Nanobody mutations against DNAJC24

A histidine in a loop between helices marked this site on DNAJC24 isoform 5 from Catarrhini. It began the His-Pro-Asp motif characteristic of J domains. All structures and binding effects below came from computation, not measurement, and may be mistaken.

Target sequence, possibly a single domain of the protein: MMAVEQMPKKDWYSILGADPSANISDLKQKYQKLILMYHPDKQSTDVPAGTVEECVQKFIEIDQAWKILGNEETKREYDLQRCGS

Starting nanobody: EVQLVESGGGLVQAGGSLRLFCAASGFTVSDVGIAWLRQAPGKRREWVALILRSGRIHYADSVKDRFTISRDNAKNTVSLQMNSLKPEDTAIYFCARLGPYYSLLWGQGTQVTVSS

A model of the two together, with the target as the first chain:
Amino acid sequence: MMAVEQMPKKDWYSILGADPSANISDLKQKYQKLILMYHPDKQSTDVPAGTVEECVQKFIEIDQAWKILGNEETKREYDLQRCGS
Amino acid sequence: EVQLVESGGGLVQAGGSLRLFCAASGFTVSDVGIAWLRQAPGKRREWVALILRSGRIHYADSVKDRFTISRDNAKNTVSLQMNSLKPEDTAIYFCARLGPYYSLLWGQGTQVTVSS
């Protein structure tokens, strides 16, 4: 919706649909819901062409977000960087 | 106990070929989707090839017609044949299980370096 140039590209919290103040337990619940939703093998074989590619892209992005936000140390490092310090 | 181990990386000249292997233990490769991902220095991790549980295969546009993913159910491995390699293909390559569980399971990765 907004122009991409000045916005953070794919903030990990927004990829999980979570508030930046969410704790790891809340982030895990968001992650688990999303990973099941976008699992490429869960898609019907009758889906339009390209649907699997879109789902695998989302699945990977969701997992990458969790690799950062699901660990206290990496989350702390990310939070410092995302504030533009 | 559930684990993926990548191998076959190395240094190769541009235009050359490499074959990567992903050995699975603790699960059967044909029961899940398996993807090859790569991460170049300073870039985000990206998918390059995918073989779904059904056997359907997908490639990222950047590697289509140069890379071939295959599954060997007898050895419980997935491989990635990489031909016509370019310096832009330099990255750490990971295989990943797209299982029904909470997270992607990744291996530790294998370095591929393509020199010009």

Residues are numbered sequentially along each chain, not by an antibody scheme. In the starting model, all three CDRs met the target's H39, P40 and D41 loop. CDR3 also lay against the target's helical residues Y31, Q32, F59, I60 and D63, while CDR2 and framework W47 covered target V52, E53 and V56 between them. Each trial mutated the running best, initially this starting nanobody, and was compared with it.

Trial 1. H58→W replaced a CDR2 histidine that packed against target V52 and E53 and hydrogen-bonded to E53. The variant ranked lower and was dropped. No reliable pose emerged, so the new contacts were unknown. The larger indole may have been unable to reach the glutamate as the compact imidazole had.

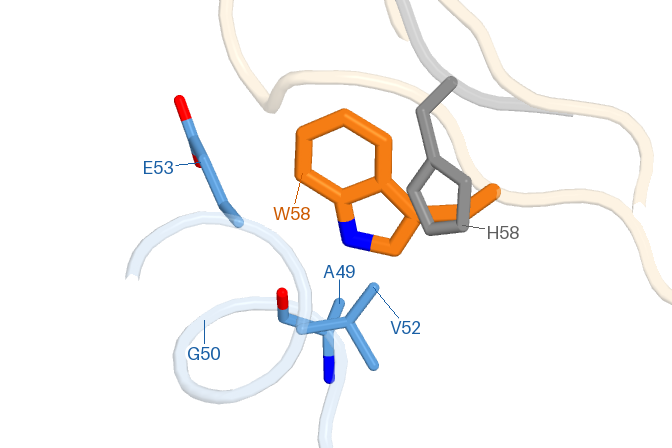
H58→W near target A49, G50, V52 and E53, with the old side chain in gray, the new one in orange and target residues in blue. Each close-up shows one of several predicted models, with close polar atoms joined by dashes; a bond that most other predictions lack is treated as absent in the text.

Trial 2. Y102→S and S103→F changed neighbors in CDR3. Y102 had rested against target Q32 and made a backbone hydrogen bond to target Y31, whereas S103 had no lasting contact. The pair ranked about level with the running best, which was retained. F103 packed against target F59, S102 only grazed the target, and binder Y101 took up a backbone bond to Y31. Backbone bonds from the binder to target H39 and D41 disappeared, perhaps canceling the benefit of the new aromatic packing.

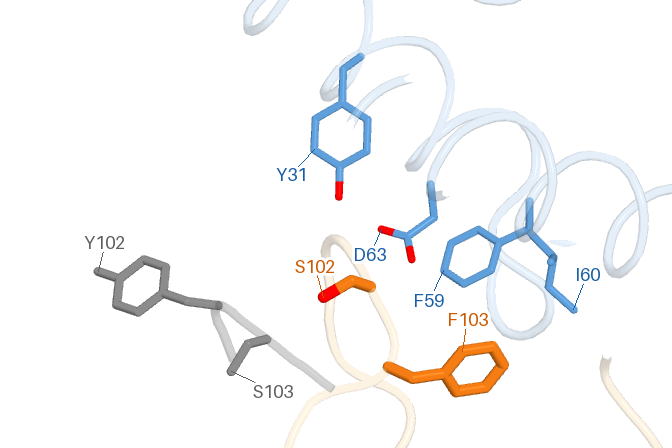
Y102→S and S103→F near target Y31, F59, I60 and D63, with the old binder superimposed on the new pose.

Trial 3. H58→W was combined with L104→V in CDR3. The histidine had contacted target V52 and E53, and the leucine had packed against target F59, I60 and D63. The calculation disfavored the pair, which was discarded without a dependable pose. Since H58→W had already ranked lower alone, this said little about the valine.

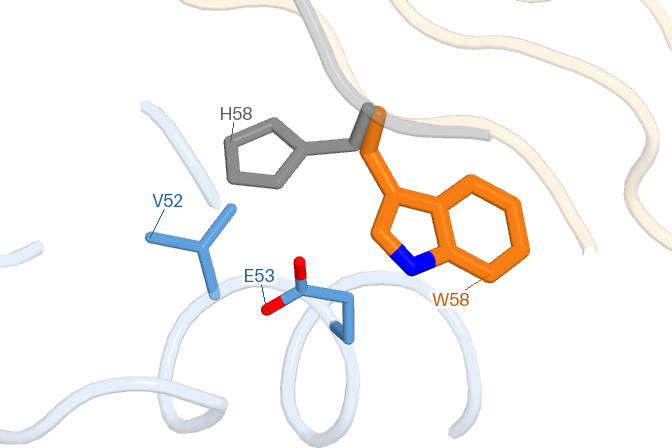
H58→W near target V52 and E53, with the variant superimposed on the earlier design's pose.

Trial 4. L104→P put proline in place of the CDR3 leucine lying on target F59, I60 and D63. It was predicted to bind more weakly and was not kept. The model could not place it with confidence. Proline has less reach than leucine and restricts the backbone, and either could have disturbed the fit against this helix.

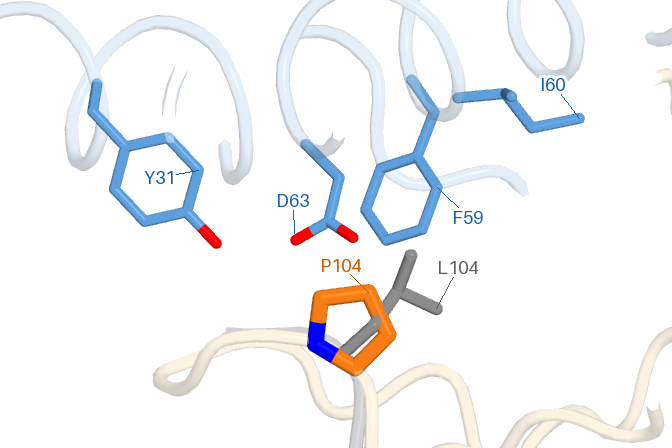
L104→P near target Y31, F59, I60 and D63.

Trial 5. L52→R changed a CDR2 leucine that packed on target P40, and S103→G removed a CDR3 side chain with no steady partner. Together they ranked higher and became the running best. R52 hydrogen-bonded to the backbone of target P40 and Q43 and packed against target V52, while G103 made a backbone bond to target Y31. Arginine's long chain and hydrogen-bond donors plausibly suited the loop's carbonyls, and glycine may have let CDR3 settle closer. Neither mutation could be credited alone. The gain came even though binder L98 lost its backbone bond to target H39 and binder D61 came near the like-charged target E53.

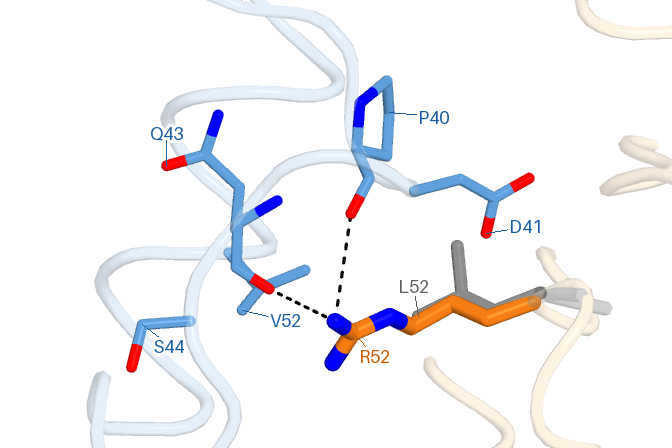
L52→R near target P40, D41, Q43, S44 and V52.

Trial 6. L104→R introduced a charge where leucine packed against target F59, I60 and D63 and now also made a backbone bond to D63. The mutation was predicted to destabilize the complex greatly and was rejected. No trustworthy pose was found. Although D63 offered an opposite charge, the hydrophobic surface of F59 and I60 probably made a poor setting for a guanidinium group.

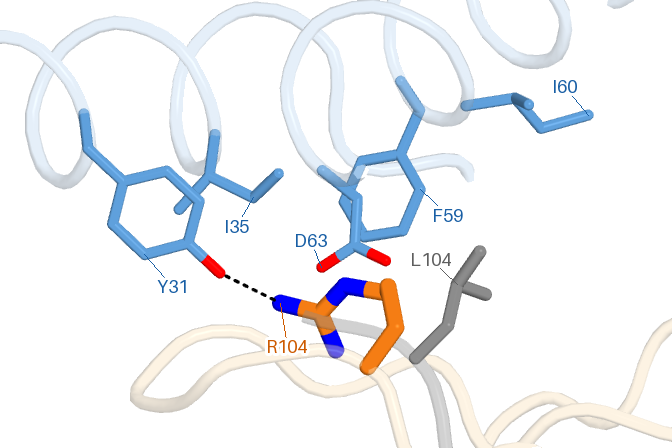
L104→R near target Y31, I35, F59, I60 and D63.

Trial 7. H58→N and G103→N placed asparagines in CDR2 and CDR3. H58 had touched target A49, V52 and E53, with a hydrogen bond to the last, and G103 had bonded through its backbone to target Y31. This variant ranked far lower, and the running best stood. Without a credible pose, the cause remained open: N58 may have been too short to replace the histidine, or N103 may have crowded the approach to Y31.

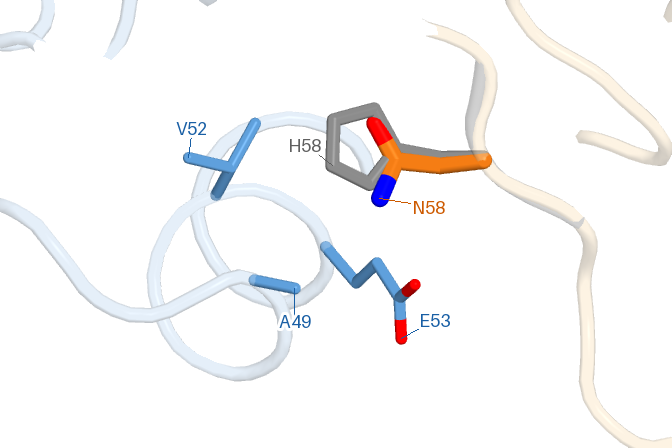
H58→N near target A49, V52 and E53, with the variant superimposed on the earlier design's pose.

Trial 8. G99→D added an acidic side chain to a CDR3 position whose backbone hydrogen-bonded to target H39. The calculation favored it, and it was carried forward. D99 itself only brushed target I35, H39 and F59. Nearby, binder L98 regained its backbone bond to H39, binder P100 packed on H39, and binder R52 formed a salt bridge with target D41. Framework R44 and R45 lost hydrogen bonds to target K10 and Q64, respectively. The aspartate's own contacts did not explain the gain, which may have come from a shift in how CDR3 sat.

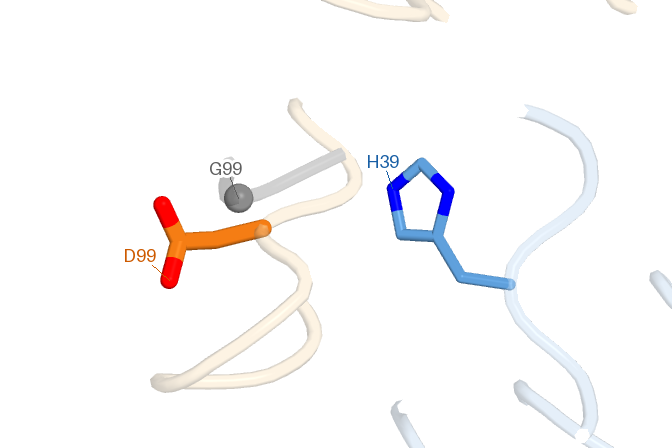
G99→D beside target H39.

Trial 9. L50→I altered a CDR2 leucine that now packed on target P40, and D99→V replaced the lightly contacting CDR3 aspartate. Predicted binding was much weaker, so both were set aside. The pose was too uncertain to read. Both new residues branch at the β-carbon, which could have spoiled the fit against P40 or strained CDR3, but their effects could not be separated.

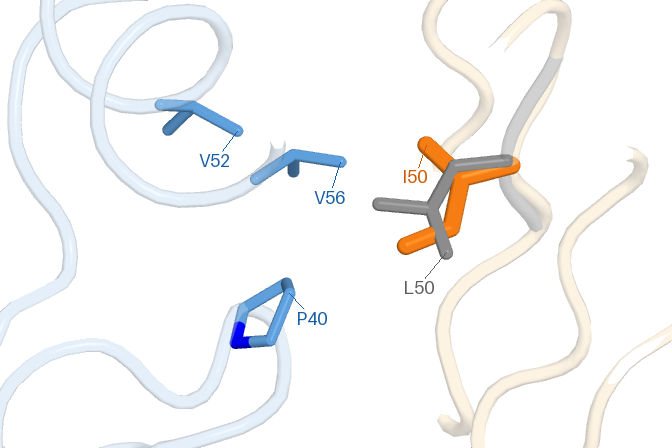
L50→I near target P40, V52 and V56.

Trial 10. V32→I enlarged a CDR1 residue that scarcely reached target D41, and P100→M replaced a CDR3 proline lying against target H39 and K42. The pair was predicted to bind more tightly and became the running best. M100 kept the proline's partners and added target L36, while binder I32 remained marginal, near H39 and D41. Binder R53 gained packing on D41, although binder R52 lost its salt bridge to it. Methionine's flexible, nonpolar reach toward L36 offered a plausible explanation, but neither mutation was tested alone.

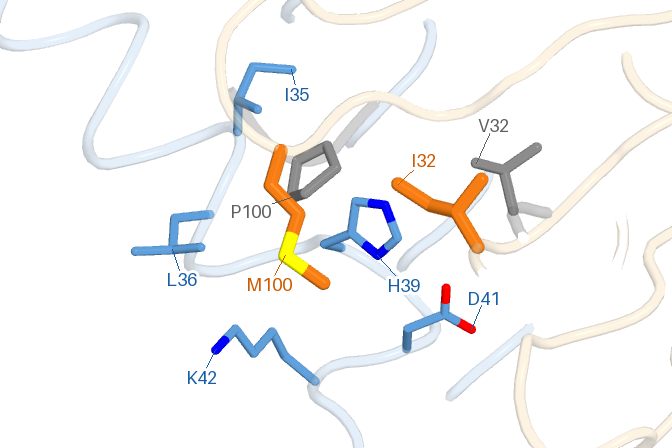
P100→M and V32→I near target I35, L36, H39, D41 and K42.

Trial 11. Y102→E and L104→V both fell in CDR3. Y102 had made a backbone bond to target Y31, and L104 had packed on target F59, I60 and D63, with a backbone bond to D63. The combination ranked lower and was not adopted. E102 lost the Y31 bond and just touched D63, another acid. V104 kept the leucine's partners and added a backbone bond to target K67, but binder W47, R52 and R53 lost packing on target I60, V52 and D41, respectively. Either the lost Y31 bond or a shifted pose could have been responsible.

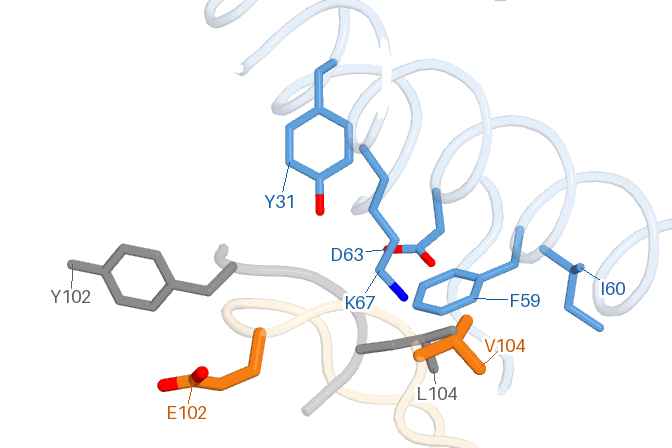
L104→V and Y102→E near target Y31, F59, I60, D63 and K67.

Trial 12. R52→D reversed the charge of the CDR2 residue that bonded to the backbone of target P40 and Q43 and packed on target V52. D99→L accompanied it, at a CDR3 position with only glancing contacts. The calculation strongly disfavored the variant, and it was dropped. D52 barely reached target D41. L99 made a backbone bond to target H39, while binder Y101 left target Q32 for L36. A short carboxylate cannot donate arginine's hydrogen bonds and might have been repelled by D41, though the loss of D99 may also have mattered.

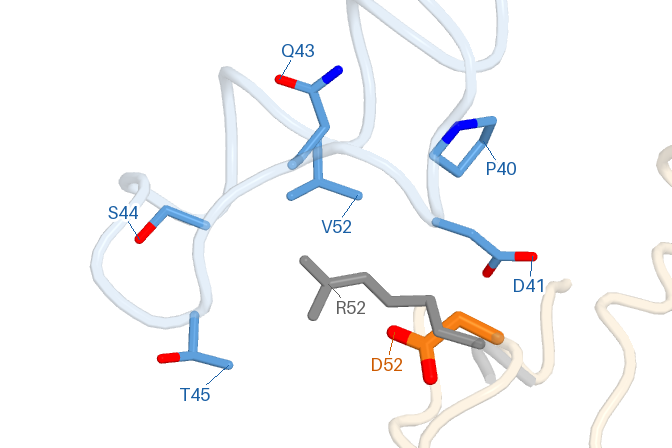
R52→D near target P40, D41, Q43, S44, T45 and V52.

Trial 13. G33→A added a methyl group to a CDR1 glycine whose backbone bonded to target D41, and H58→W again replaced the histidine on target V52 and E53. These mutations were predicted to destabilize the complex and were not retained. A33 only skimmed the target loop and lost the D41 bond. W58 packed on target V52 but no longer engaged E53, supporting the explanation offered in trial 1. The alanine's share of the loss was unresolved.

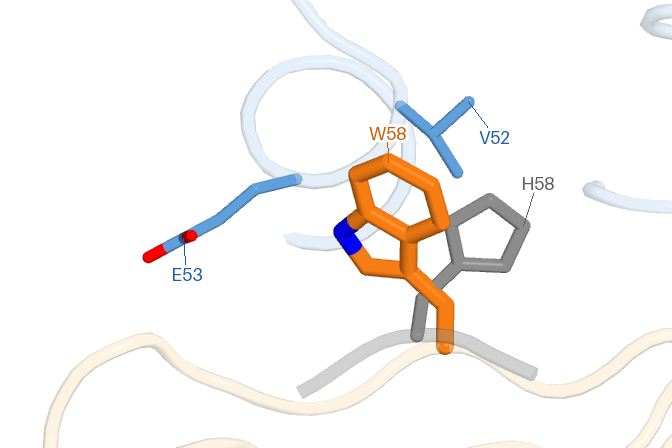
H58→W near target V52 and E53.

Trial 14. L50→S put a small polar residue in place of the CDR2 leucine on target P40. It ranked much lower, leaving the running best unchanged. No convincing pose was obtained. Serine probably left a gap beside the proline ring, and since this mutation was made alone, it pointed to position 50 as important.

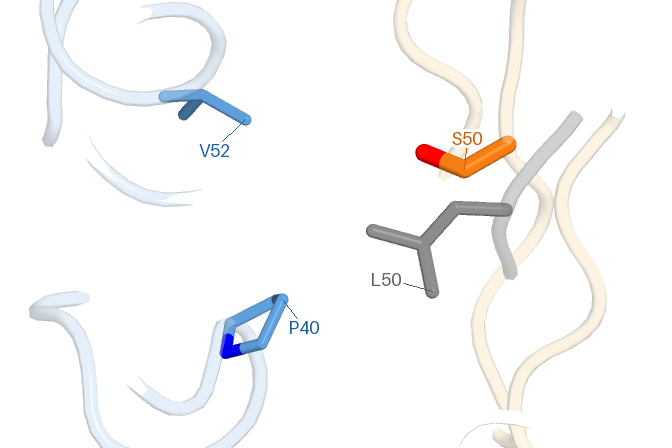
L50→S near target P40 and V52.

Trial 15. L104→V, on its own, shortened the CDR3 side chain on target F59, I60 and D63. The variant was predicted to bind more weakly and was discarded. As in trial 11, V104 kept those partners and gained a backbone bond to target K67, while binder W47, R52 and R53 lost the same packing. Those changes therefore did not require Y102→E. The shorter valine may have reached the helix only by shifting the rest of the nanobody.

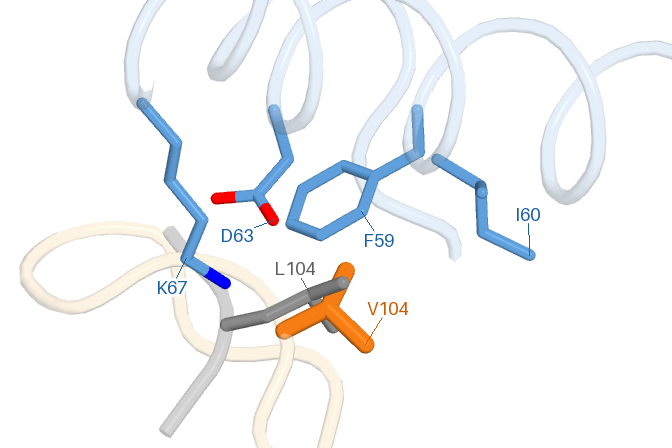
L104→V near target F59, I60, D63 and K67.

Trial 16. R53→N changed a CDR2 arginine that packed on target D41 and bonded to it through the backbone. G103→Y added a ring at the CDR3 glycine bonded to target Y31. The pair was heavily disfavored by the calculation and was not kept. With no secure pose, the cause was uncertain. Asparagine gave up a positive charge beside D41, and tyrosine may have crowded CDR3, although phenylalanine had been accommodated at 103 alongside Y102→S in trial 2.

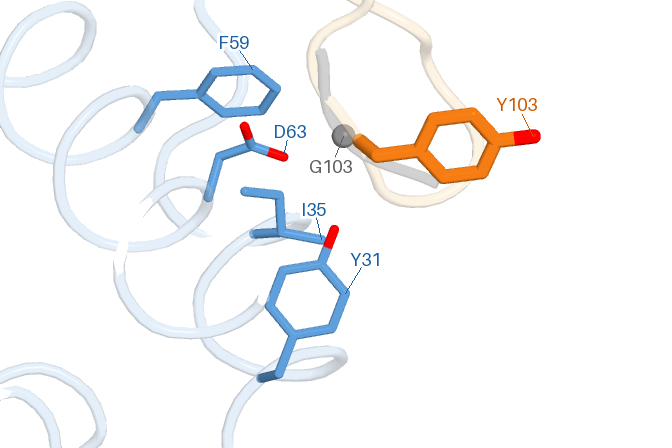
G103→Y near target Y31, I35, F59 and D63.

The best design overall came from trial 10 and carried V32→I, L52→R, G99→D, P100→M and S103→G. It ranked far higher than the starting nanobody, and its interface was predicted with confidence.

Final nanobody: EVQLVESGGGLVQAGGSLRLFCAASGFTVSDIGIAWLRQAPGKRREWVALIRRSGRIHYADSVKDRFTISRDNAKNTVSLQMNSLKPEDTAIYFCARLDMYYGLLWGQGTQVTVSS

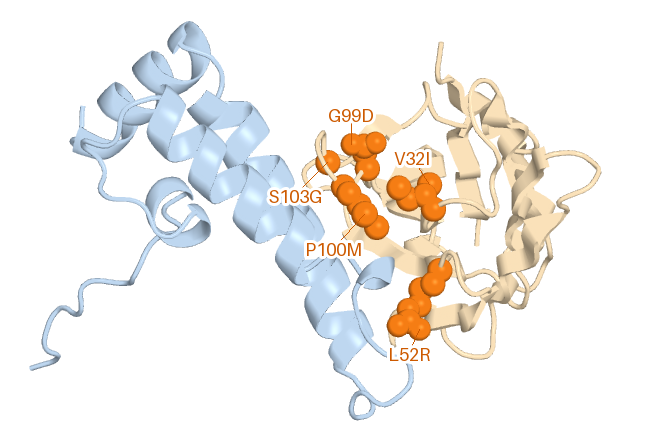
The whole final complex, with the target in pale blue, the binder in pale orange and side chains that differ from the start as orange spheres.

The predictions favored a binder that gripped both the target's H39 loop and the helices beside it. At the loop, they favored leucine at binder position 50 against target P40 and arginine at 52 donating hydrogen bonds to the target backbone. Binder G33 and R53 held target D41, L98 packed on target H39, P40 and F59, and nonpolar M100 extended to target L36. Aspartate was preferred to glycine at binder 99 despite little direct contact. On the helices, the calculation favored leucine at 104 against target F59 and I60, and histidine at 58 bonded to target E53. Binder W47 covered target V56 and I60, Y101 bonded to target Q32, and the backbones of Y102 and G103 engaged target Y31.

The clearest changes to avoid, according to the predictions, were serine at binder 50, tryptophan at 58, and proline, arginine or valine at 104. Aspartate at 52, alanine at 33 and asparagine or tyrosine at 103 were also suspect, but were disfavored only in combination with other mutations.